# Minibinder designs against Chryseomicrobium 5-formyltetrahydrofolate cyclo-ligase

The target is 5-formyltetrahydrofolate cyclo-ligase from Chryseomicrobium.

Target sequence: MKRQLRIDVLNQLQNLSKENHAEKSTLLHQHVWQYIKDKSVQSVAVTISSYPEVDTKRLIEWMWEAEKDVYVPKSDFSTRQMKFIKITSWNDVKPGFKGILEPIESSPESTTFDLVIVPGVVFSKDGYRIGFGGGFYDRFLEEYKGETLSLAFETQLRDAVPYESHDIPVKHLVLQDGIFDTSR

Starting binder sequence: SPEEEIRMKVKIFETRAAEFYLGLKGDIAGASGEEREDLIREYIEIIEGLEKILERNIERALRQ

A model of the two together, with the target as the first chain:
């Protein structure tokens, strides 16, 4: 079930033109910007996106321009944990495995944030997610109890997502129509 | 152009395959025996699905 959901969504995402992808990402960014402003968010943990995922690169640039503290993850596969490392420009980032971007390790780490933007492939309206495997965010969210949100295109939504009792849903979903509380 | 479209679809496939591999690497670190074999099989099936998407996209691009 997870495999079929992943493949269906990934196929649909690849059907977006670059123009539509950019337009849809911008709509989601506008809602995130309003949330950041309304909640006085200063520190943000966020992944660096790969096309055709919802774009986060322009969102990161905006956060830098607004003088926010931006942290991006680097996975530690021996411990199955993530380190969140501050980046202040694209010079703090390098290509890693197969060109997937990762932060340079010389920058400060943090384990607390005003907001964590959680990635995924498939989402349900109650905030459960299917990602690329590894369980890194689920383990991180066992300790982190602060604010979370995910950005999703409508094609990434499904009525139900299989989850275990220990899986932690994100608190908000950012969709084209706005930001929605997943507990309601 | 068809060549540019194909190059883009190949890059997407490569990135997705890499992302799922990193997920497998994380999952395997905490697994042993039969669980490890199941994880590898699931990964292979995901890659097969990604290959079918790429094949369809290449065929579509060549028909244009």
């Amino acid at each position: 079930m997870k495999r079929q959901l992943r493949i269906d969504v990934l196929n649909q995402l690849q059907n977006l033109s670059k123009e539509n992808h950019a337009e849809k990402s911008t709509l989601l960014h506008q809602h995130v910007w309003q949330y950041i402003k309304d909640k006085s968010v200063q520190s943000v943990a966020v992944t660096i996106s790969s096309y055709p995922e919802v774009d986060t690169k322009r969102l990161i640039e905006w956060m830098w321009e607004a003088e926010k503290d931006v942290y991006v993850p680097k996975s530690d596969f021996s411990t199955r944990q993530m380190k969140f490392i501050k980046i202040t420009s694209w010079n703090d980032v390098k290509p890693g495995f197969k060109g997937i971007l990762e932060p340079i390790e010389s920058s400060p780490e943090s384990t607390t944030f005003d907001l964590v933007i959680v990635p995924g492939v498939v989402f349900s309206k109650d905030g459960y997610r299917i990602g690329f495997g590894g369980g890194f965010y689920d383990r991180f969210l066992e300790e982190y109890k602060g604010e979370t949100l995910s950005l999703a295109f409508e094609t990434q939504l499904r009525d139900a997502v299989p989850y275990e009792s220990h899986d932690i849903p994100v608190k908000h979903l950012v969709l084209q129509d706005g930001i929605f509380d997943t507990s309601r | 152009s068809p060549e540019e479209e194909i190059r883009m679809k190949v890059k997407i496939f490569e990135t997705r395959a890499a992302e799922f591999y990193l997920g497998l690497k994380g999952d395997i670190a905490g697994a042993s025996g039969e669980e490890r074999e199941d994880l590898i099989r699931e990964y292979i099936e995901i890659i097969e699905g990604l290959e079918k998407i790429l094949e369809r996209n290449i065929e579509r691009a060549l028909r244009q």

All structures and binding outcomes described here are computed, not measured.

## Glu34Ser

Glu34Ser is computed to be neutral, and the starting binder remains the parent sequence. Position 34 lies on the binder's second helix, where neither glutamate nor serine keeps a lasting contact with the target. Binder Ile53 loses its contact with target Ile7, at no evident cost.

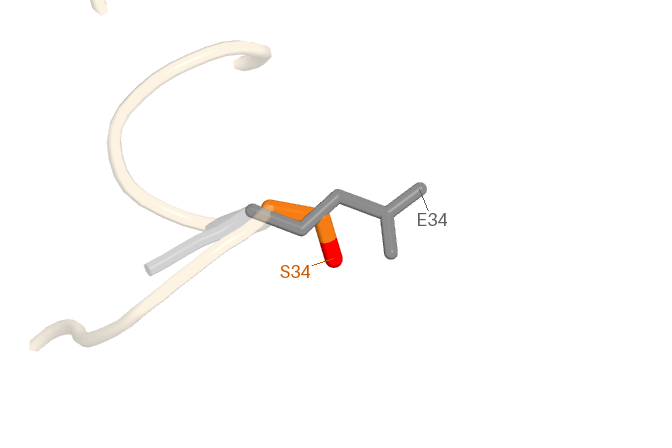
Glu34Ser, with the old side chain in gray and the new one in orange; target residues, blue in the close-ups, are too distant to appear here. Only one of the repeated predictions is pictured each time, with dashes for its possible hydrogen bonds; a bond that most other predictions lack is treated as absent in the text.

## Met8Phe + Lys11Gly + Ala29Ser + Gly30Thr

The design with Met8Phe + Lys11Gly + Ala29Ser + Gly30Thr is expected to be a much weaker binder. On the parent's first helix, Met8 rests against target Lys18 and Ala29 against target Arg80, while Lys11 and Gly30 graze target Lys98 and Arg80, respectively. The variant cannot be placed reliably on the target. Glycine may loosen the helix, but the four effects cannot be separated.

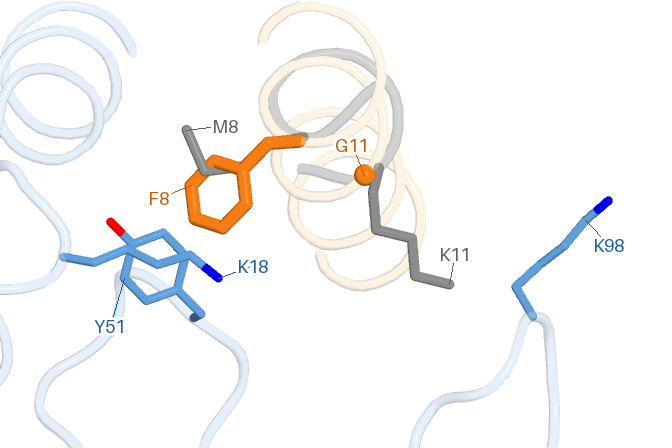
Met8Phe and Lys11Gly, overlaid on the parent's pose, with target Lys18, Tyr51 and Lys98.

## Tyr21Pro

Tyr21Pro is computed to be highly unfavorable. Binder Tyr21 lies against target Phe97, and with proline there, no dependable binding arrangement emerges. Proline removes the aromatic ring and cannot donate a helical backbone hydrogen bond, so it probably costs both the contact and the regular shape of the first helix.

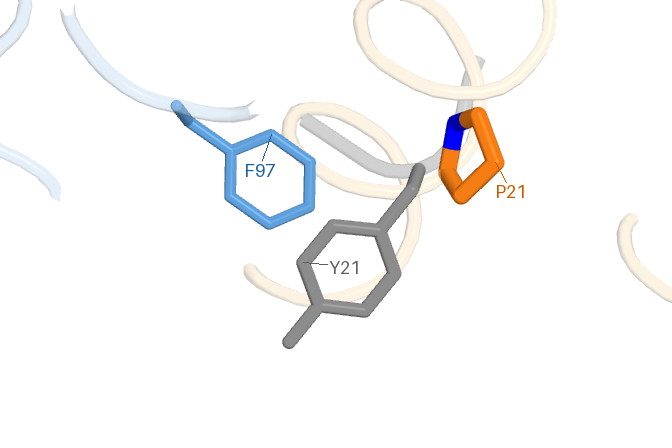
Tyr21Pro, superimposed on the parent's pose, beside target Phe97.

## Lys11Val

With Lys11Val, the design is expected to be a far weaker binder. Binder Lys11 only brushes target Lys98, yet the variant's position on the target becomes uncertain. The contacts do not explain this. Valine, like the glycine tried earlier, favors helices less than lysine does, which may contribute.

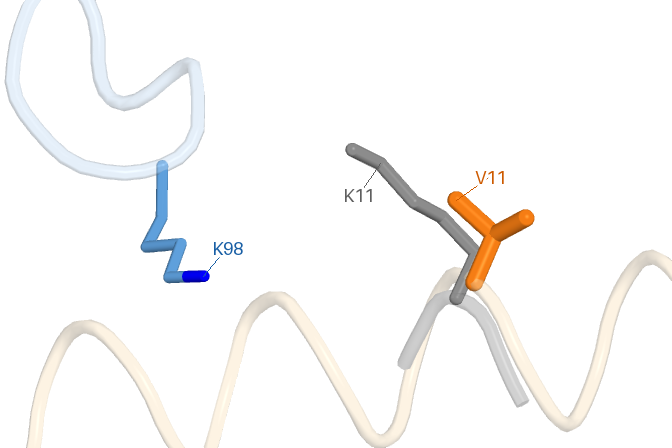
Lys11Val, laid onto the parent's pose, near target Lys98.

## Ile12Val + Leu22Met + Ile46Val + Arg56Lys

Together, Ile12Val + Leu22Met + Ile46Val + Arg56Lys are computed to be unfavorable. The nonpolar replacements keep their partners: binder Val12 meets target Gln14, Tyr51 and Pro52, binder Met22 meets target Phe77 and Phe97, and binder Val46 meets target Arg3. On the second helix, Arg56's hydrogen bond to target Asn11 gives way to a faint lysine contact. That loss or a looser fit of the smaller valines could be responsible.

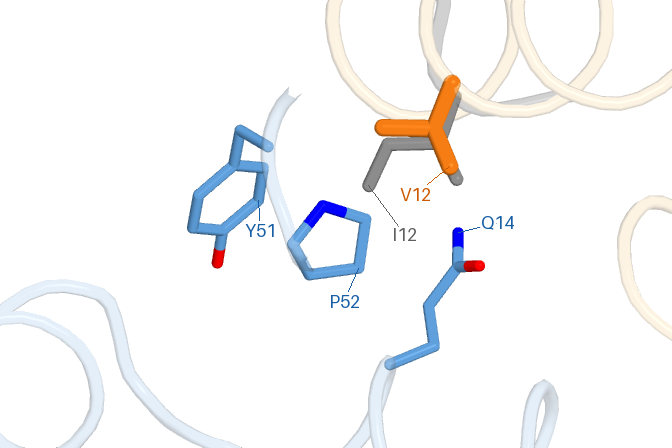
Ile12Val with target Gln14, Tyr51 and Pro52.

## Gly26Phe

The Gly26Phe design is expected to be a much weaker binder. Gly26, late in the binder's first helix, sits just within reach of target Phe77, Arg80, Gly134 and Phe136. The variant yields no trustworthy complex, which suggests that the gap is too narrow for a phenyl ring despite its aromatic lining.

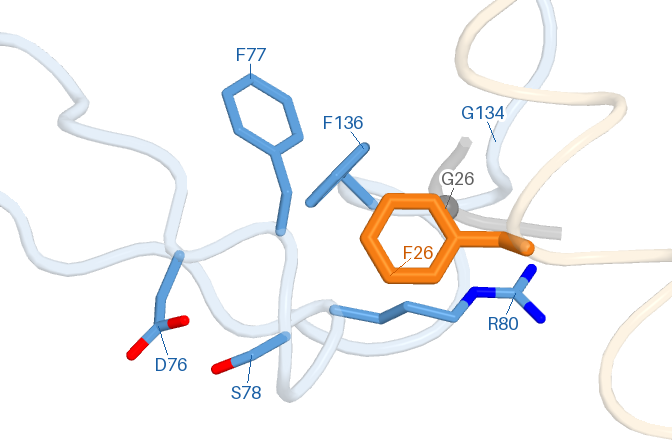
Gly26Phe among target residues including Phe77, Arg80, Gly134 and Phe136.

## Lys9Gln + Phe20Tyr + Ala29Glu + Gly30Trp

The combination Lys9Gln + Phe20Tyr + Ala29Glu + Gly30Trp is computed to be strongly unfavorable. In the parent sequence, Lys9 hydrogen-bonds to the backbone of target Gln14, Phe20 nestles against target Arg6, Leu10 and Phe132, and positions 29 and 30 adjoin target Arg80. The new contacts cannot be read with confidence. Burying a tyrosine hydroxyl or accommodating tryptophan could be costly, though neither is tested alone.

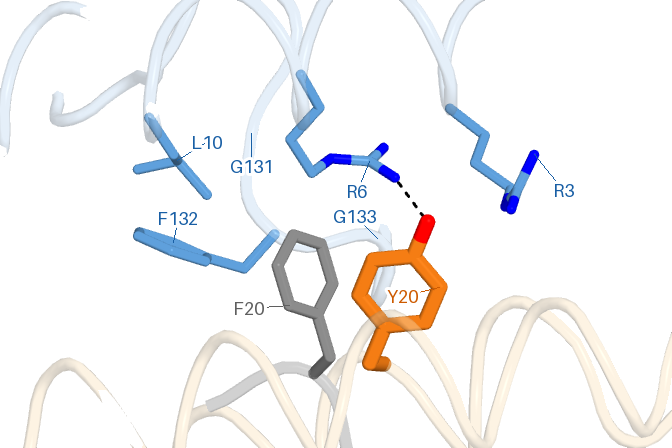
Phe20Tyr with nearby target residues including Arg6, Leu10 and Phe132.

## Ile12Lys + Leu22Ile + Gly23Ala + Leu50Glu

Ile12Lys + Leu22Ile + Gly23Ala + Leu50Glu gives what is expected to be a far weaker binder, with no reliable placement. Charges replace hydrophobic side chains at binder position 12, facing target Gln14, Tyr51 and Pro52, and at position 50, facing target Ile7. Alanine may also crowd the spot where binder Gly23 and target Gly134 share a backbone hydrogen bond, while isoleucine reshapes the side chain facing target Phe77 and Phe97. Any of these could contribute.

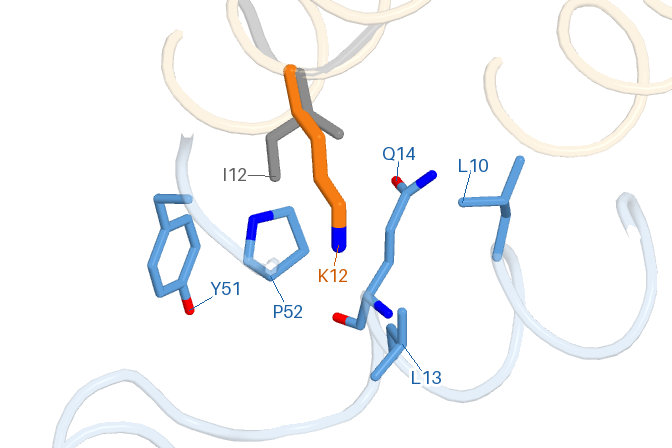
Ile12Lys, overlaid on the parent's pose, with target Leu10, Leu13, Gln14, Tyr51 and Pro52.

## Phe20Asn

On its own, Phe20Asn is computed to be very unfavorable. The parent's ring fits against target Arg6, Leu10 and Phe132, whereas the variant has no well-defined bound position. Small, polar asparagine presumably cannot fill this largely nonpolar site.

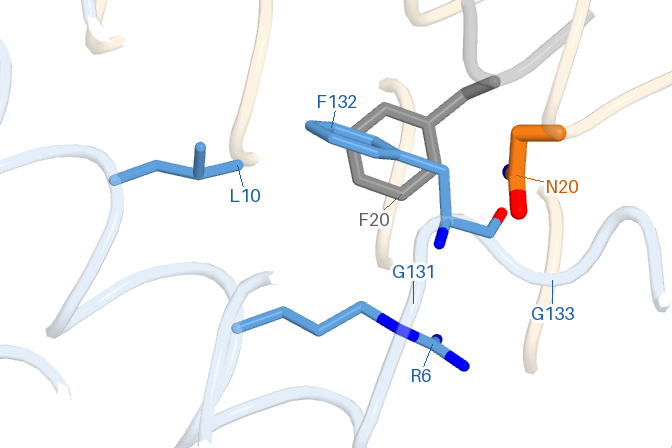
Phe20Asn beside target Arg6, Leu10 and the loop from Gly131 to Gly133.

## Arg16His

After Arg16His, the design is expected to be a much weaker binder. Arg16, midway along the binder's first helix, lies against target Leu10 and Pro52, but histidine's contacts are unresolved because the modelled complex is unreliable. These nonpolar partners may favor arginine's flexible hydrocarbon stem over a rigid, polar ring.

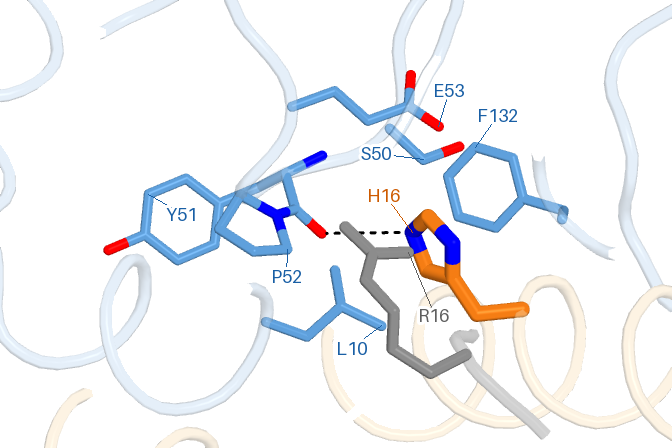
Arg16His with target residues including Leu10, Pro52, Glu53 and Phe132.

## Ala18Met

The change Ala18Met is computed to be highly unfavorable. Binder Ala18 tucks its methyl group against target Phe97 and Lys98. With methionine, no convincing fit is found, plausibly because the longer side chain holds the first helix away from the target.

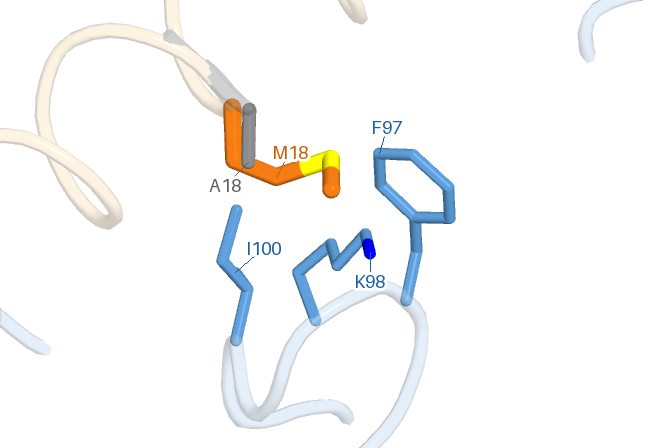
Ala18Met, superimposed on the parent's pose, with target Phe97, Lys98 and Ile100.

## Glu19Lys

The Glu19Lys design is expected to be a stronger binder and becomes the parent sequence. On the first helix, Glu19 touches target Phe132 but puts a negative charge near target Glu53. Lysine keeps the Phe132 contact, forms a salt bridge with Glu53, hydrogen-bonds to target Ser50 and lies along target Ile100. Turning repulsion into attraction is the likely reason for the gain.

Elsewhere, binder Lys9 and Arg16 add contacts with target Gln14, and binder Ile53 trades target Ile7 for Leu10.

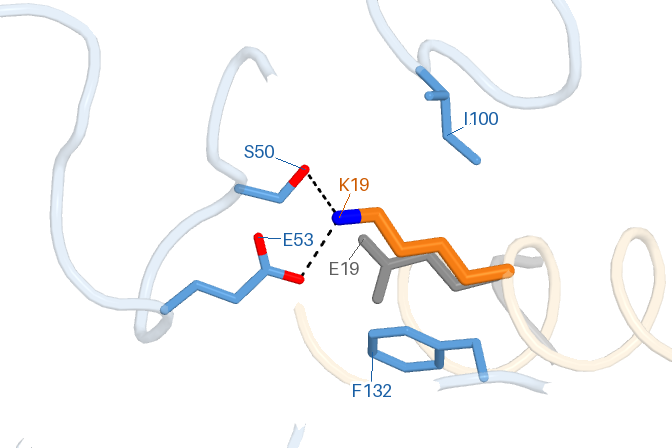
Glu19Lys with target Ser50, Glu53, Ile100 and Phe132.

## Lys9Arg

Lys9Arg is computed to make essentially no difference and is not carried forward. Either residue hydrogen-bonds to the backbone of target Gln14. Binder positions 9 and 57 stop pressing against that glutamine while Arg16 begins to, so the small shifts may offset one another.

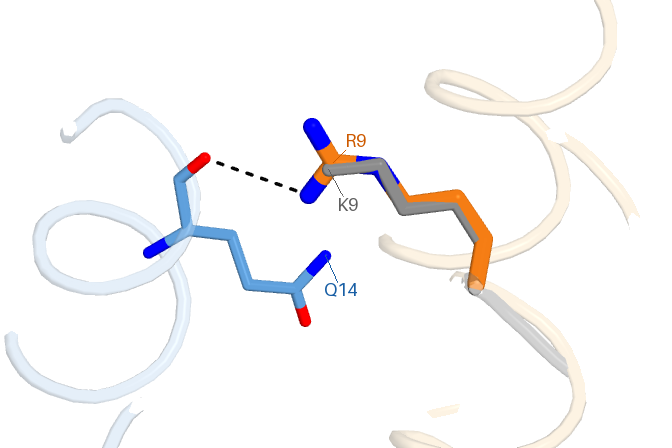
Lys9Arg beside target Gln14.

## Ile12Ala + Ala18Gly + Ile46Leu + Leu50Trp

With Ile12Ala + Ala18Gly + Ile46Leu + Leu50Trp, the design is expected to be a far weaker binder. Binder Ala12 keeps target Tyr51 but loses Gln14 and Pro52, and binder Gly18 only skims target Phe97, Lys98 and Ile100. Binder Lys25 also leaves target Phe77, although Thr15 gains a hydrogen bond to the backbone of target Lys98.

On the second helix, Leu46 extends its reach from target Arg3 to Arg6 and Ile7, and Trp50 meets target Leu10 instead of Ile7. Thinner packing along the first helix may outweigh the additions, but no change is isolated.

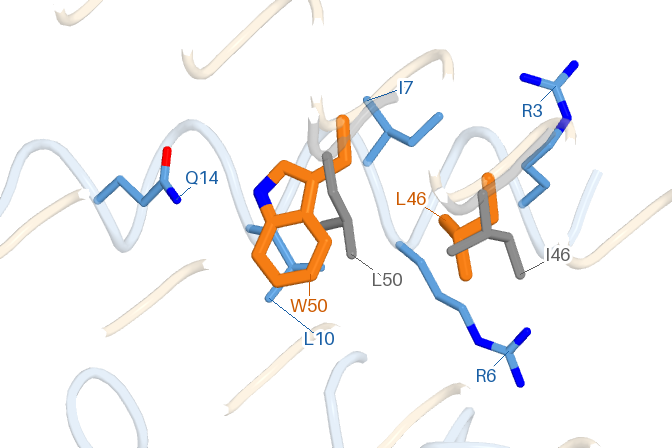
Ile46Leu and Leu50Trp with target Arg3, Arg6, Ile7, Leu10 and Gln14.

## Lys9Tyr + Arg16Leu + Gly26Ala + Ile46Thr

The combination Lys9Tyr + Arg16Leu + Gly26Ala + Ile46Thr is computed to be favorable, and all four changes join Lys19 in the parent sequence. Binder Leu16 gives up arginine's hydrogen bonds to target Leu10 and Gln14 and its contact with Pro52, settling against target Leu10 and Phe132. Binder Ala26 loses a backbone hydrogen bond to target Arg80 but reaches target Phe136, suggesting room for a methyl group where a ring seems too large.

Binder Tyr9 retains only slight contact with target Gln14, as does Thr46 with target Arg3. Meanwhile, binder Glu42 gains a salt bridge to that arginine and binder Asn57 a hydrogen bond to that glutamine. The backbone bond between binder Gly23 and target Gly134 disappears. Better nonpolar fit may compensate for the lost hydrogen bonds, though the credit belongs to the set.

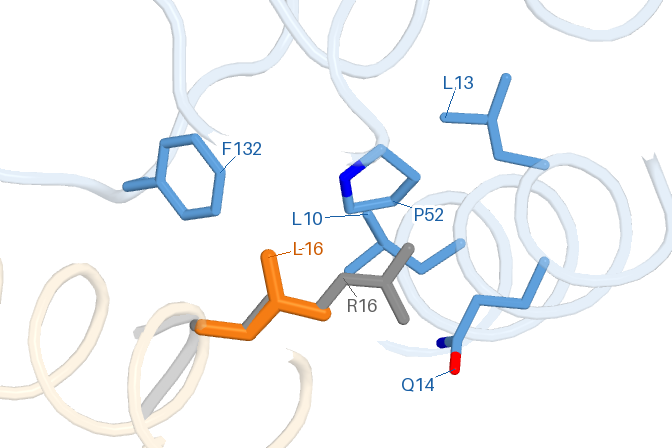
Arg16Leu with target Leu10, Leu13, Gln14, Pro52 and Phe132.

## Asn57Tyr

Asn57Tyr produces a design expected to be a much weaker binder. On the second helix, Asn57 hydrogen-bonds to target Gln14, whereas tyrosine leans on that residue and bonds to target Asn15. Binder Ala26 gains a backbone bond to target Arg80, but binder Ile12 loses target Pro52, Lys25 loses target Phe77, and Glu42 loses its salt bridge to target Arg3. These scattered losses suggest that the ring disturbs how both helices sit.

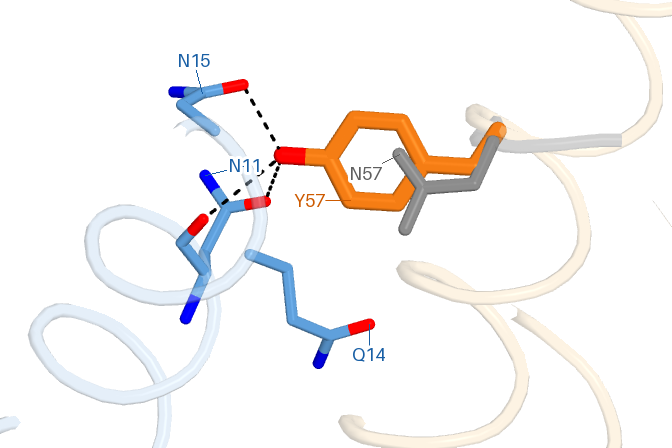
Asn57Tyr with target Asn11, Gln14 and Asn15.

## Ile12Ser + Lys19Asn + Gly30Asp + Gly49Ile

As a group, Ile12Ser + Lys19Asn + Gly30Asp + Gly49Ile is computed to be strongly unfavorable. Binder Ser12 keeps only target Tyr51. Binder Asn19 still touches target Ile100 and Phe132 but lacks lysine's links to target Ser50 and Glu53. In return, binder Asp30 forms a salt bridge with target Arg80, and Ile49 meets target Ile7, Leu10 and Asn11.

The binder also shifts, gaining contacts at target Ser50 and Tyr51 while its Leu16 leaves target Leu10 and its Ala18 and Tyr21 leave target Phe97. The new contacts apparently cannot replace the old, though no single change can be blamed.

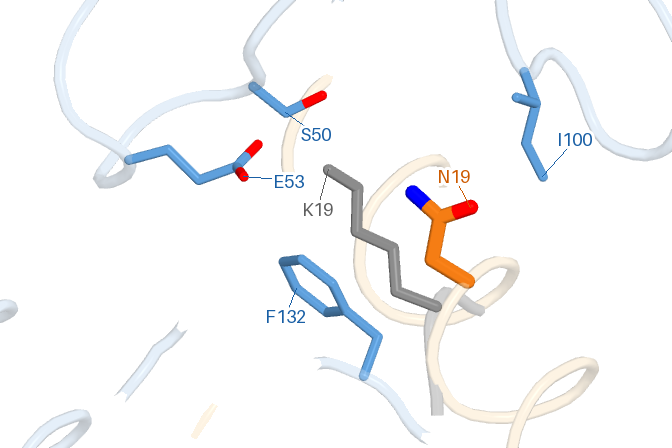
Lys19Asn with target Ser50, Glu53, Ile100 and Phe132.

## Lys9Tyr + Arg16Leu + Glu19Lys + Gly26Ala + Ile46Thr

The best design carries Lys9Tyr + Arg16Leu + Glu19Lys + Gly26Ala + Ile46Thr. It is expected to be a much stronger binder than the starting sequence, and its interface is predicted with confidence.

Final binder sequence: SPEEEIRMYVKIFETLAAKFYLGLKADIAGASGEEREDLIREYIETIEGLEKILERNIERALRQ

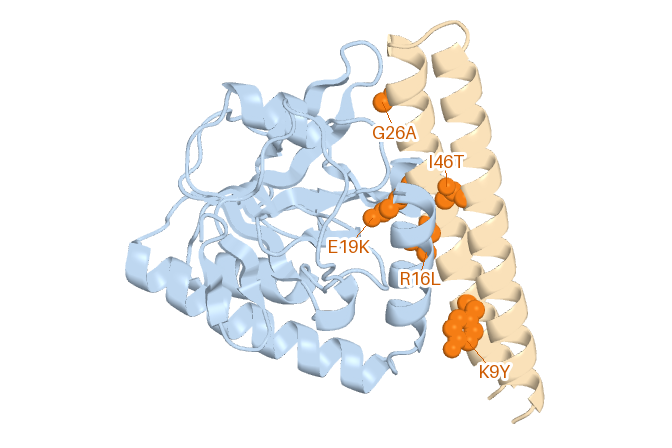
The whole final complex, with the target in pale blue, the binder in pale orange and side chains that differ from the start as orange spheres.

## What the predictions favor against this target

The binder's first helix carries most of the modelled interface. The clearest preference is for lysine at position 19, whose charge complements target Glu53. Around it, the predictions favor Phe20 against target Leu10 and Phe132, with small Ala18 and aromatic Tyr21 against target Phe97. Grouped changes give less certain support to aliphatic side chains at binder positions 12, 16 and 22, glycine at 23 and alanine at 26.

On the second helix, the predictions prefer Asn57 to tyrosine beside target Gln14. The best model also pairs binder Glu42 and Glu45 with target Arg3, Leu50 and Ile53 with target Ile7, and Arg56 with target Asn11, although none of these is tested alone.

The predictions argue against bulk at binder positions 18 and 26, negative charge at 19, a small polar residue at 20, histidine at 16, and poor helix formers at 11 and 21. Designs that add contacts elsewhere while thinning the first helix's packing are expected to be much weaker binders.